Nanobody edits against a FAS1 domain-containing protein

The target is a FAS1 domain-containing protein, or possibly one domain of it: MPGIRTAKFAALLAGGVLALTLGACGDTVSSGRTGSPSTAEPTVPTAASAPEQPFGPACPAEAGRGGAGSDPVVTAASHIPQLSILVAAIGTAGLANTLDSAQAVTLFAPTDDAFAKLSEPELAALLADRDELARVVAYHVVPRRVAPTALAGAHPTLQGGDLVVTGAVDDFTVNGGAQVVCGDIGTANATVYLVDTLLVPPAR

The starting nanobody, numbered sequentially along its chain: QVQLQESGGGLVQPGGSLRLSCAASGDISGILLMGWYRQSPGKQRELVATIFSSGVTYHVYSVKGRFTISRENAKNAWYLQMNSLKPEDTGVYYCHANRLSGPQSWGQGTQVTVSS

Predicted complex (target, then binder):
Amino acid sequence: MPGIRTAKFAALLAGGVLALTLGACGDTVSSGRTGSPSTAEPTVPTAASAPEQPFGPACPAEAGRGGAGSDPVVTAASHIPQLSILVAAIGTAGLANTLDSAQAVTLFAPTDDAFAKLSEPELAALLADRDELARVVAYHVVPRRVAPTALAGAHPTLQGGDLVVTGAVDDFTVNGGAQVVCGDIGTANATVYLVDTLLVPPAR
Amino acid sequence: QVQLQESGGGLVQPGGSLRLSCAASGDISGILLMGWYRQSPGKQRELVATIFSSGVTYHVYSVKGRFTISRENAKNAWYLQMNSLKPEDTGVYYCHANRLSGPQSWGQGTQVTVSS
Repeated sequence: MPGIRTAKFAALLAGGVLALTLGACGDTVSSGRTGSPSTAEPTVPTAASAPEQPFGPACPAEAGRGGAGSDPVVTAASHIPQLSILVAAIGTAGLANTLDSAQAVTLFAPTDDAFAKLSEPELAALLADRDELARVVAYHVVPRRVAPTALAGAHPTLQGGDLVVTGAVDDFTVNGGAQVVCGDIGTANATVYLVDTLLVPPAR
Repeated sequence: QVQLQESGGGLVQPGGSLRLSCAASGDISGILLMGWYRQSPGKQRELVATIFSSGVTYHVYSVKGRFTISRENAKNAWYLQMNSLKPEDTGVYYCHANRLSGPQSWGQGTQVTVSS
């Protein structure tokens, strides 16, 4: 049987088509590869902050005012009377300049009502121990901005321990016990979440 | 309820000094801290200095070394000694008291004006 004559092997065709798929001169398209993509720099999307409003049942009037957004975090907090104990505690711990100079932080700010859950001897003991006070304050600070859409989860703090946030949208709990009562307060270098309970760092 | 009354404001030239006083009356038990706040023209009210019931003090950076908060328990009074006053220190100064529970207390304010 002369099946061999089907050995017209399309092999004869092989040479012209493949090599010259250079005519695929898609190469022409390839040779259009002039210039490297110069935009390797990620464009940080401008945060759409215009309709941004703090959320929660206990937002202070000062948090919704335009002035807070132009001050660094501790300076902005000094305009909020409900944070008077926290601001004094940050200052006593020697952390005010550090936090105001930070590039980006998230502050979980215990309100004066949060401090009121401590007994007077407990609060006095904390304020008398500058090293422990600094450790406690640092536990309230995450060294990056955390938007509400990314707030749930574990967040390493300046103290080194994690904060664990549960919830979604406008209802968040920190470490299973501290409620966010006002969130997404914007400052020049920080996002602030007011909490109703002082956050206690893990035991040493 | 606590009532707070400020005194000692006035007009002073740059580099001058003033001493603000805050007198507390009413139910003064349980006051945890007292602060001085100021409101400059066109700005929000801001903390200036605090003193805790323990005696621990805090002064904001812009006044540290120039202003001194102190207390006199026998008179239920707190003071802000203001030295080396600058035009930027011009504003209404409010005495503030905070306790572990209940509402915060504010004075009505005393005007401090620093100008030539």

Every structure and binding effect here is predicted by computation, not measured in a laboratory.

Mutant 1. We begin with two nanobody edits, S53R in CDR2 and Q104K in CDR3. S53 only grazes the target's E120, while Q104 rests on the target's P81 and hydrogen-bonds to its backbone and to D112. The pair is expected to help, so this mutant replaces the starting design as the reference, our best design so far. R53 forms a salt bridge with E120, and K104 gives up P81 to lie against D112 and pair with D113. Positive charges probably suit these acidic sites, though we cannot divide the credit between the edits.

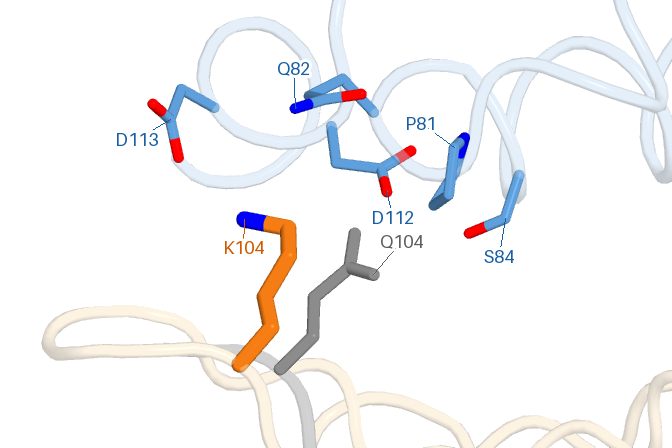
Q104K with target residues P81, Q82, S84, D112 and D113, showing the old side chain in gray, the new one in orange and the target's residues in blue. In every panel, a dashed line is a polar contact in that particular model; a bond that most other predictions lack is treated as absent in the text.

Mutant 2. Next comes N98R in CDR3, where the asparagine hydrogen-bonds to the target's S84 and D112. The calculation strongly disfavors it, and we keep the reference. No reliable pose emerges, so there are no new contacts to inspect. Arginine could in principle pair with D112, but it is probably too long for a place where a short amide bridges two partners.

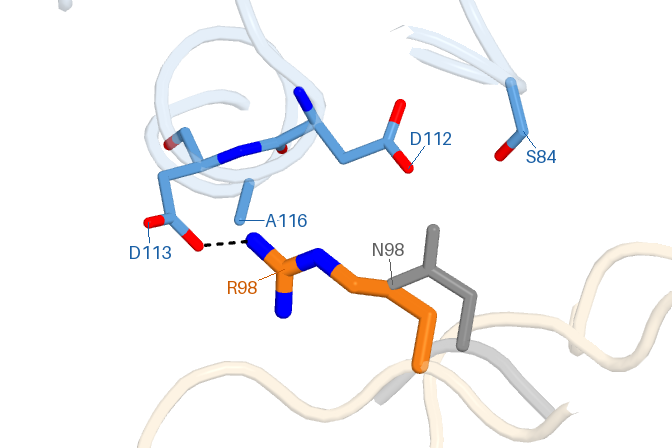
N98R with target residues S84, D112, D113 and A116.

Mutant 3. Here Y58F in CDR2 is combined with K104Q. Y58 lies across the target's V87, A88 and G91, and K104 has its salt bridge to D113. Together the edits are expected to hurt badly, and neither is kept. The complex cannot be modelled with confidence. Losing the tyrosine hydroxyl, the lysine charge or both could be responsible.

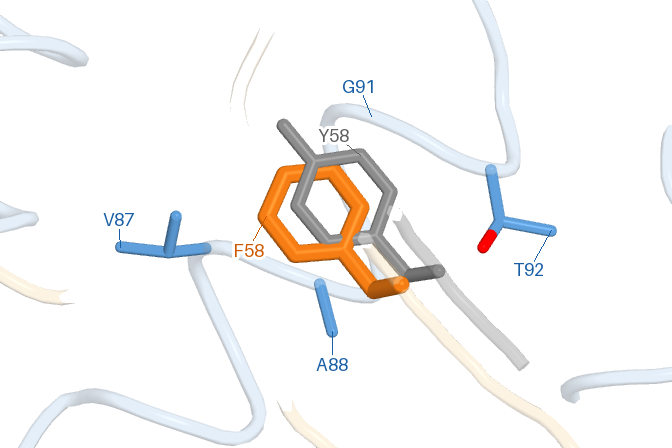
Y58F with target residues V87, A88, G91 and T92.

Mutant 4. Now Y58N, on its own, replaces the ring that covers V87, A88 and G91 on a target helix. This mutant is predicted to bind more tightly and becomes the reference. N58 still meets A88 and G91 but not V87, and the nanobody's Q44 loses a contact with the target's R65. These losses do not explain the gain, although a compact polar group may sit more comfortably against the helix.

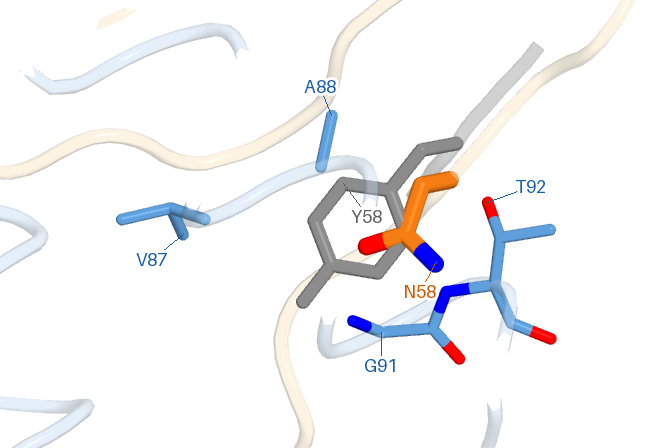
Y58N with target residues V87, A88, G91 and T92.

Mutant 5. V56I lengthens a CDR2 side chain that just brushes the target's T92. The calculation favors the edit, and we carry it forward. I56 settles against both T92 and the target's L127. The added carbon probably lets it reach nonpolar surface that valine falls short of.

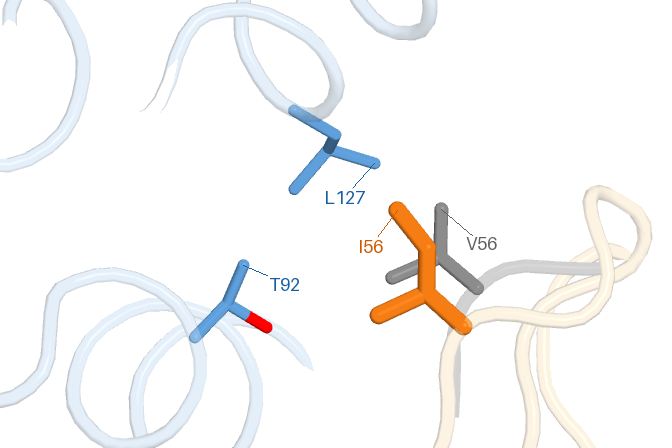
V56I with target residues T92 and L127.

Mutant 6. With N58G we remove a side chain altogether. In the current reference, N58 touches the target's A88 and G91, and also hydrogen-bonds to the backbone of A88 and T92 and to the T92 side chain. Predicted binding is much weaker, so asparagine stays. The mutant has no dependable pose. Glycine offers none of the amide's hydrogen bonds and may also loosen this part of CDR2.

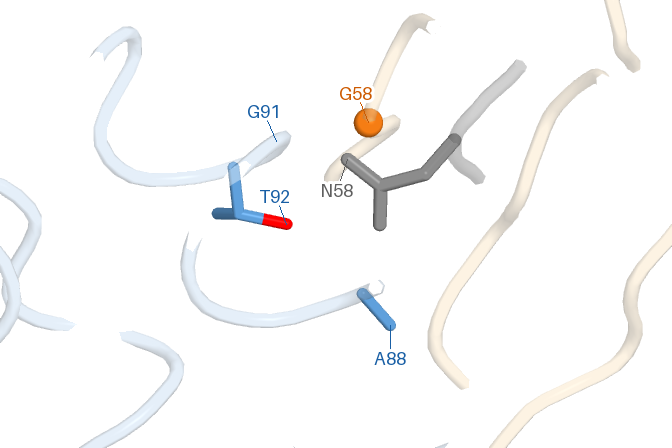
N58G with target residues A88, G91 and T92.

Mutant 7. This one pairs L33Y in CDR1 with K104E. L33 sits against the target's S84 and I85, and K104 now makes its salt bridge with D112. The combination is heavily disfavored by the calculation, and the reference stands. No convincing complex is found. Tyrosine may crowd the helix, and glutamate may be repelled by the target's D112 and D113, but this mutant cannot separate the two effects.

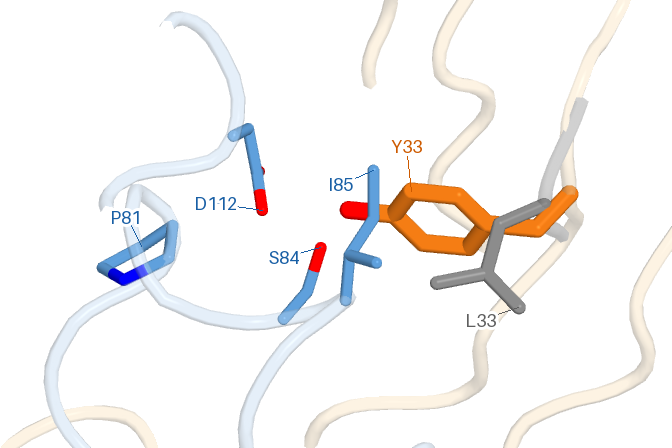
L33Y, with the mutant laid onto the reference's pose, beside target residues P81, S84, I85 and D112.

Mutant 8. T50L changes a CDR2 threonine that rests on the target's A88. The edit is expected to hurt a great deal, and we drop it. The model yields no trustworthy placement. Because alanine is so small, the nanobody may approach the helix closely here, leaving too little room for leucine.

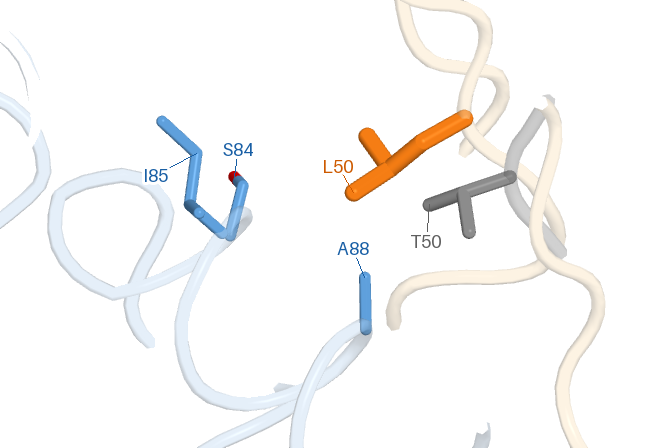
T50L with target residues S84, I85 and A88.

Mutant 9. Consider L33I, which swaps the leucine against the target's S84 and I85 for its isomer. This mutant is predicted to bind far more weakly and is set aside. I33 hardly reaches S84 and no longer packs against I85, while the nanobody's neighboring L32 loses the target's I85 and L123. Size and hydrophobicity are unchanged, so the likely cause is shape, with isoleucine branching closer to the backbone.

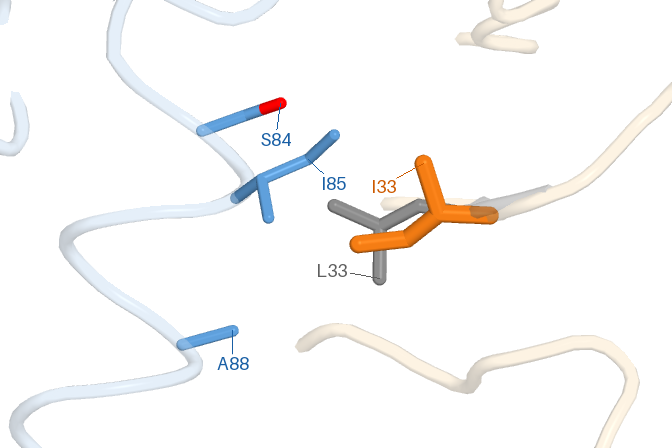
L33I with target residues S84, I85 and A88.

Mutant 10. F52S replaces a CDR2 ring that contacts the target's I85, A88 and L127. The calculation comes out strongly against it, so F52 remains. The docking arrangement becomes uncertain. A small polar serine presumably cannot cover the hydrophobic patch that these helical residues form.

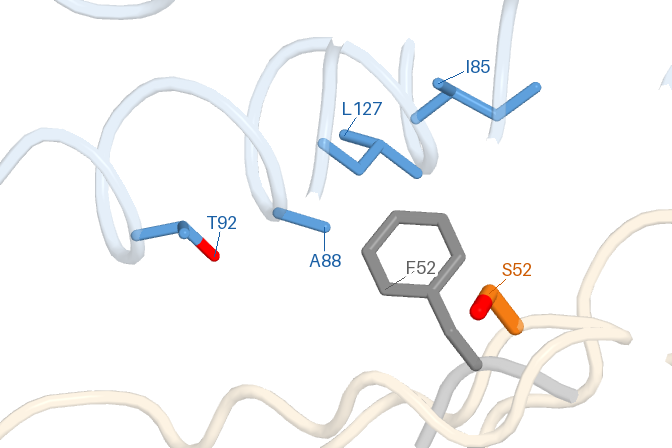
F52S with target residues I85, A88, T92 and L127.

Mutant 11. In CDR3, L100M alters a leucine that leans on the target's A116. Predicted binding is essentially unchanged, and the reference keeps its leucine. M100 makes the same contact with A116. This spot seems to accept either of two similarly sized nonpolar side chains.

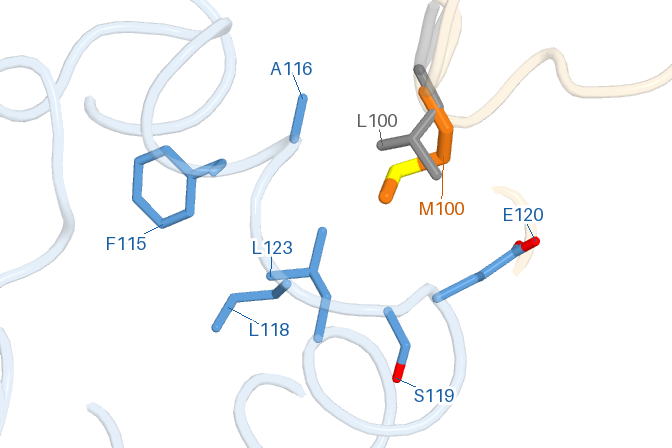
L100M with target residues F115, A116, L118, S119, E120 and L123.

Mutant 12. We return to position 58 with N58L, replacing the amide that hydrogen-bonds to the target's A88 and T92. A large loss of binding is predicted, and the edit is discarded. No pose can be assigned with confidence. Leucine is close to asparagine in size, but its side chain cannot hydrogen-bond. Taken with glycine, this suggests that the polar group matters more than simply filling the space.

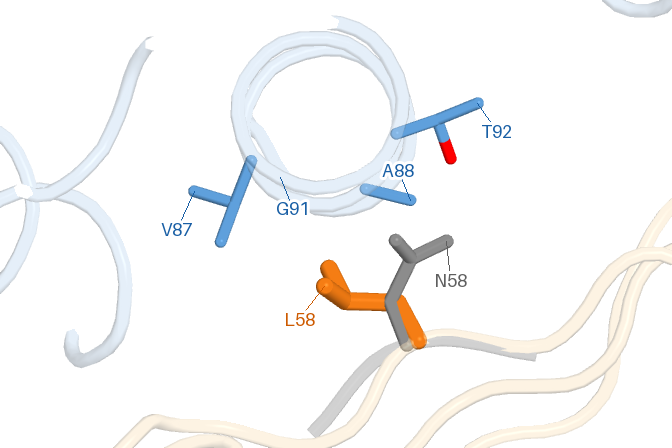
N58L with target residues V87, A88, G91 and T92.

Mutant 13. S101R edits a CDR3 serine that has no consistent contact with the target. It is expected to help, and this mutant is the new reference. R101 lies against the target's A116 and hydrogen-bonds to the backbone of A116 and L118, where a helix gives way to a loop. The nanobody's L100 also picks up the target's F115. Helix ends often expose carbonyl oxygens, and arginine probably benefits from being long enough to reach them.

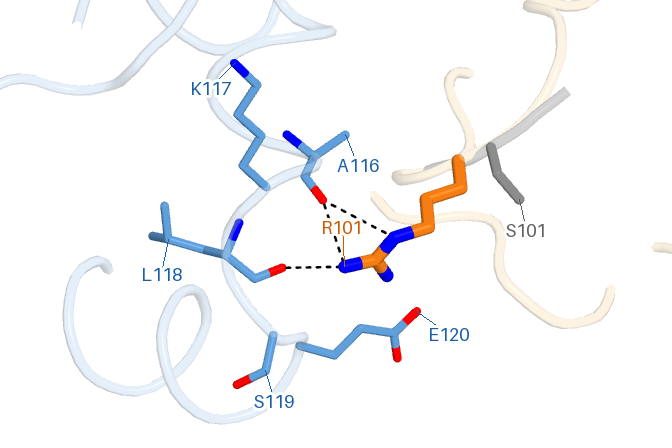
S101R with target residues A116, K117, L118, S119 and E120.

Mutant 14. F52T puts threonine in place of the ring, which in this reference meets the target's A88 and L127. The mutant is strongly disfavored by the calculation, and we retain phenylalanine. T52 makes only glancing contact with L127. The nanobody's L32 trades the target's I85 and L123 for E120, and N58 loses its hydrogen bond to the A88 backbone. New contacts from the nanobody's I56 and Y61, to the target's A128 and N97 respectively, do not compensate. As with serine, the likely problem is too little hydrophobic bulk.

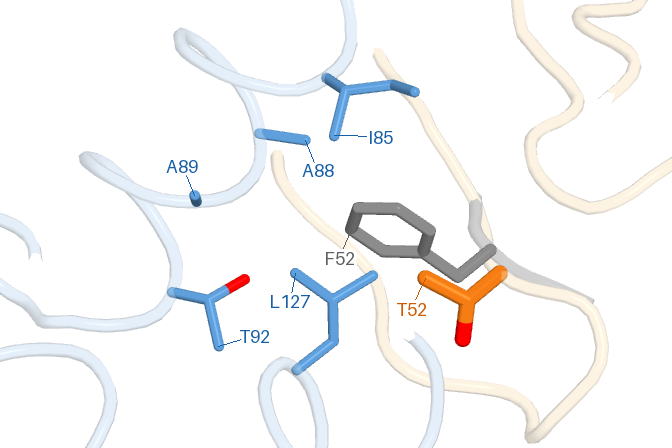
F52T with target residues I85, A88, A89, T92 and L127.

Mutant 15. With N98K we replace the asparagine that hydrogen-bonds to the target's S84 and D112 and also touches I85. Binding is predicted to be much weaker, so the reference is unchanged. K98 keeps the I85 contact and forms a salt bridge with D112, but the hydrogen bond to S84 disappears, as does the salt bridge from the nanobody's K104. The lysines may compete for one aspartate. Like arginine, lysine seems a poor substitute for the short, neutral amide.

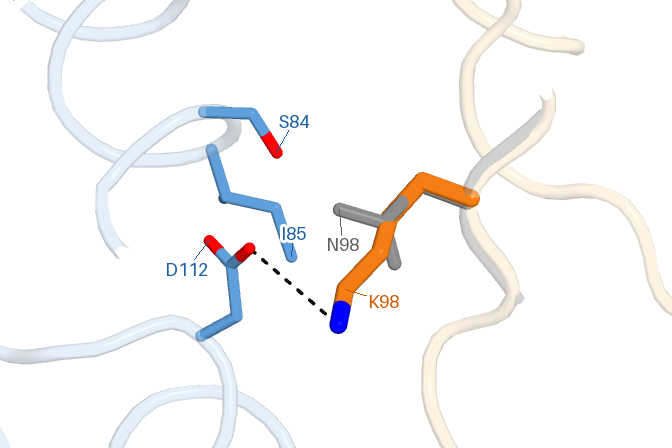
N98K with target residues S84, I85 and D112.

Mutant 16. L33F puts a ring in CDR1, where leucine now contacts the target's S84, I85 and A88. This edit is expected to hurt considerably, and L33 stays. F33 touches the same residues, and the nanobody's I56 gains the target's A128. However, framework residue L47 loses its packing and backbone hydrogen bond with the target's S78, and N58 loses its bond to the A88 backbone. The larger ring probably shifts the nanobody enough to disturb these more distant contacts.

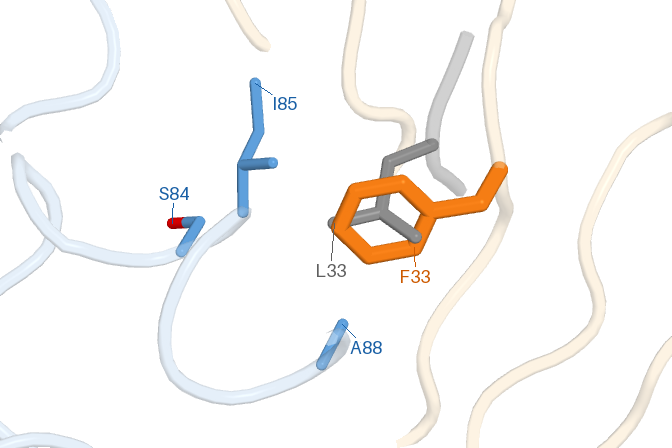
L33F with target residues S84, I85 and A88.

The best design overall is mutant 13, which carries S53R, V56I, Y58N, S101R and Q104K. It is predicted to bind far more tightly than the starting nanobody, and its interface is modelled with confidence.

Its sequence is: QVQLQESGGGLVQPGGSLRLSCAASGDISGILLMGWYRQSPGKQRELVATIFRSGITNHVYSVKGRFTISRENAKNAWYLQMNSLKPEDTGVYYCHANRLRGPKSWGQGTQVTVSS

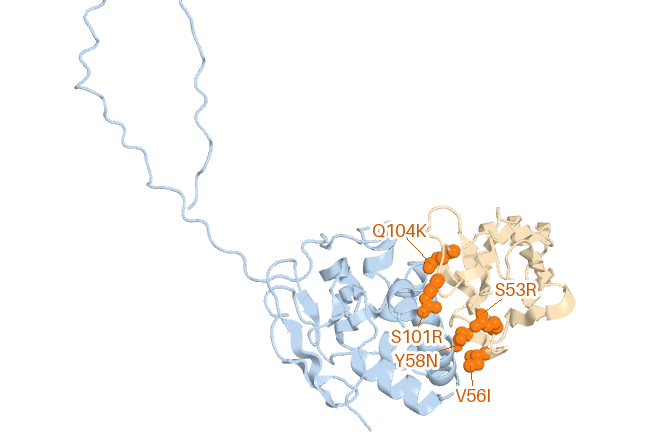
The whole final complex, with the target in pale blue, the nanobody in pale orange and the side chains that differ from the start as orange spheres.

So what does this target want from a binder? At the center, the predictions favor a close nonpolar fit to the target's I85, A88, L123 and L127. The nanobody supplies it with L32, leucine specifically at 33, a small residue at 50 and a large hydrophobic ring at 52. Beside these, isoleucine at 56 reaches the target's T92, and position 100 accepts leucine or methionine against A116.

For polar contacts, the predictions favor asparagine at 58, facing the target's A88 and T92, and at 98, bridging S84 and D112. Long positive side chains suit the surrounding sites: R101 at the backbone of A116 and L118, and R53 and K104, favored as a pair, at E120 and D112. The nanobody's framework also takes part, although it is never edited here. Residues 44 to 47 lie along the target's S78 and H79, with backbone hydrogen bonds, and W106 rests on P81.

The calculations argue against extra bulk at 33 or 50, isoleucine at 33, small polar residues at 52, glycine or leucine at 58, and long positive side chains at 98. Above all, they favor adding contacts in ways that preserve the existing packing and hydrogen bonds.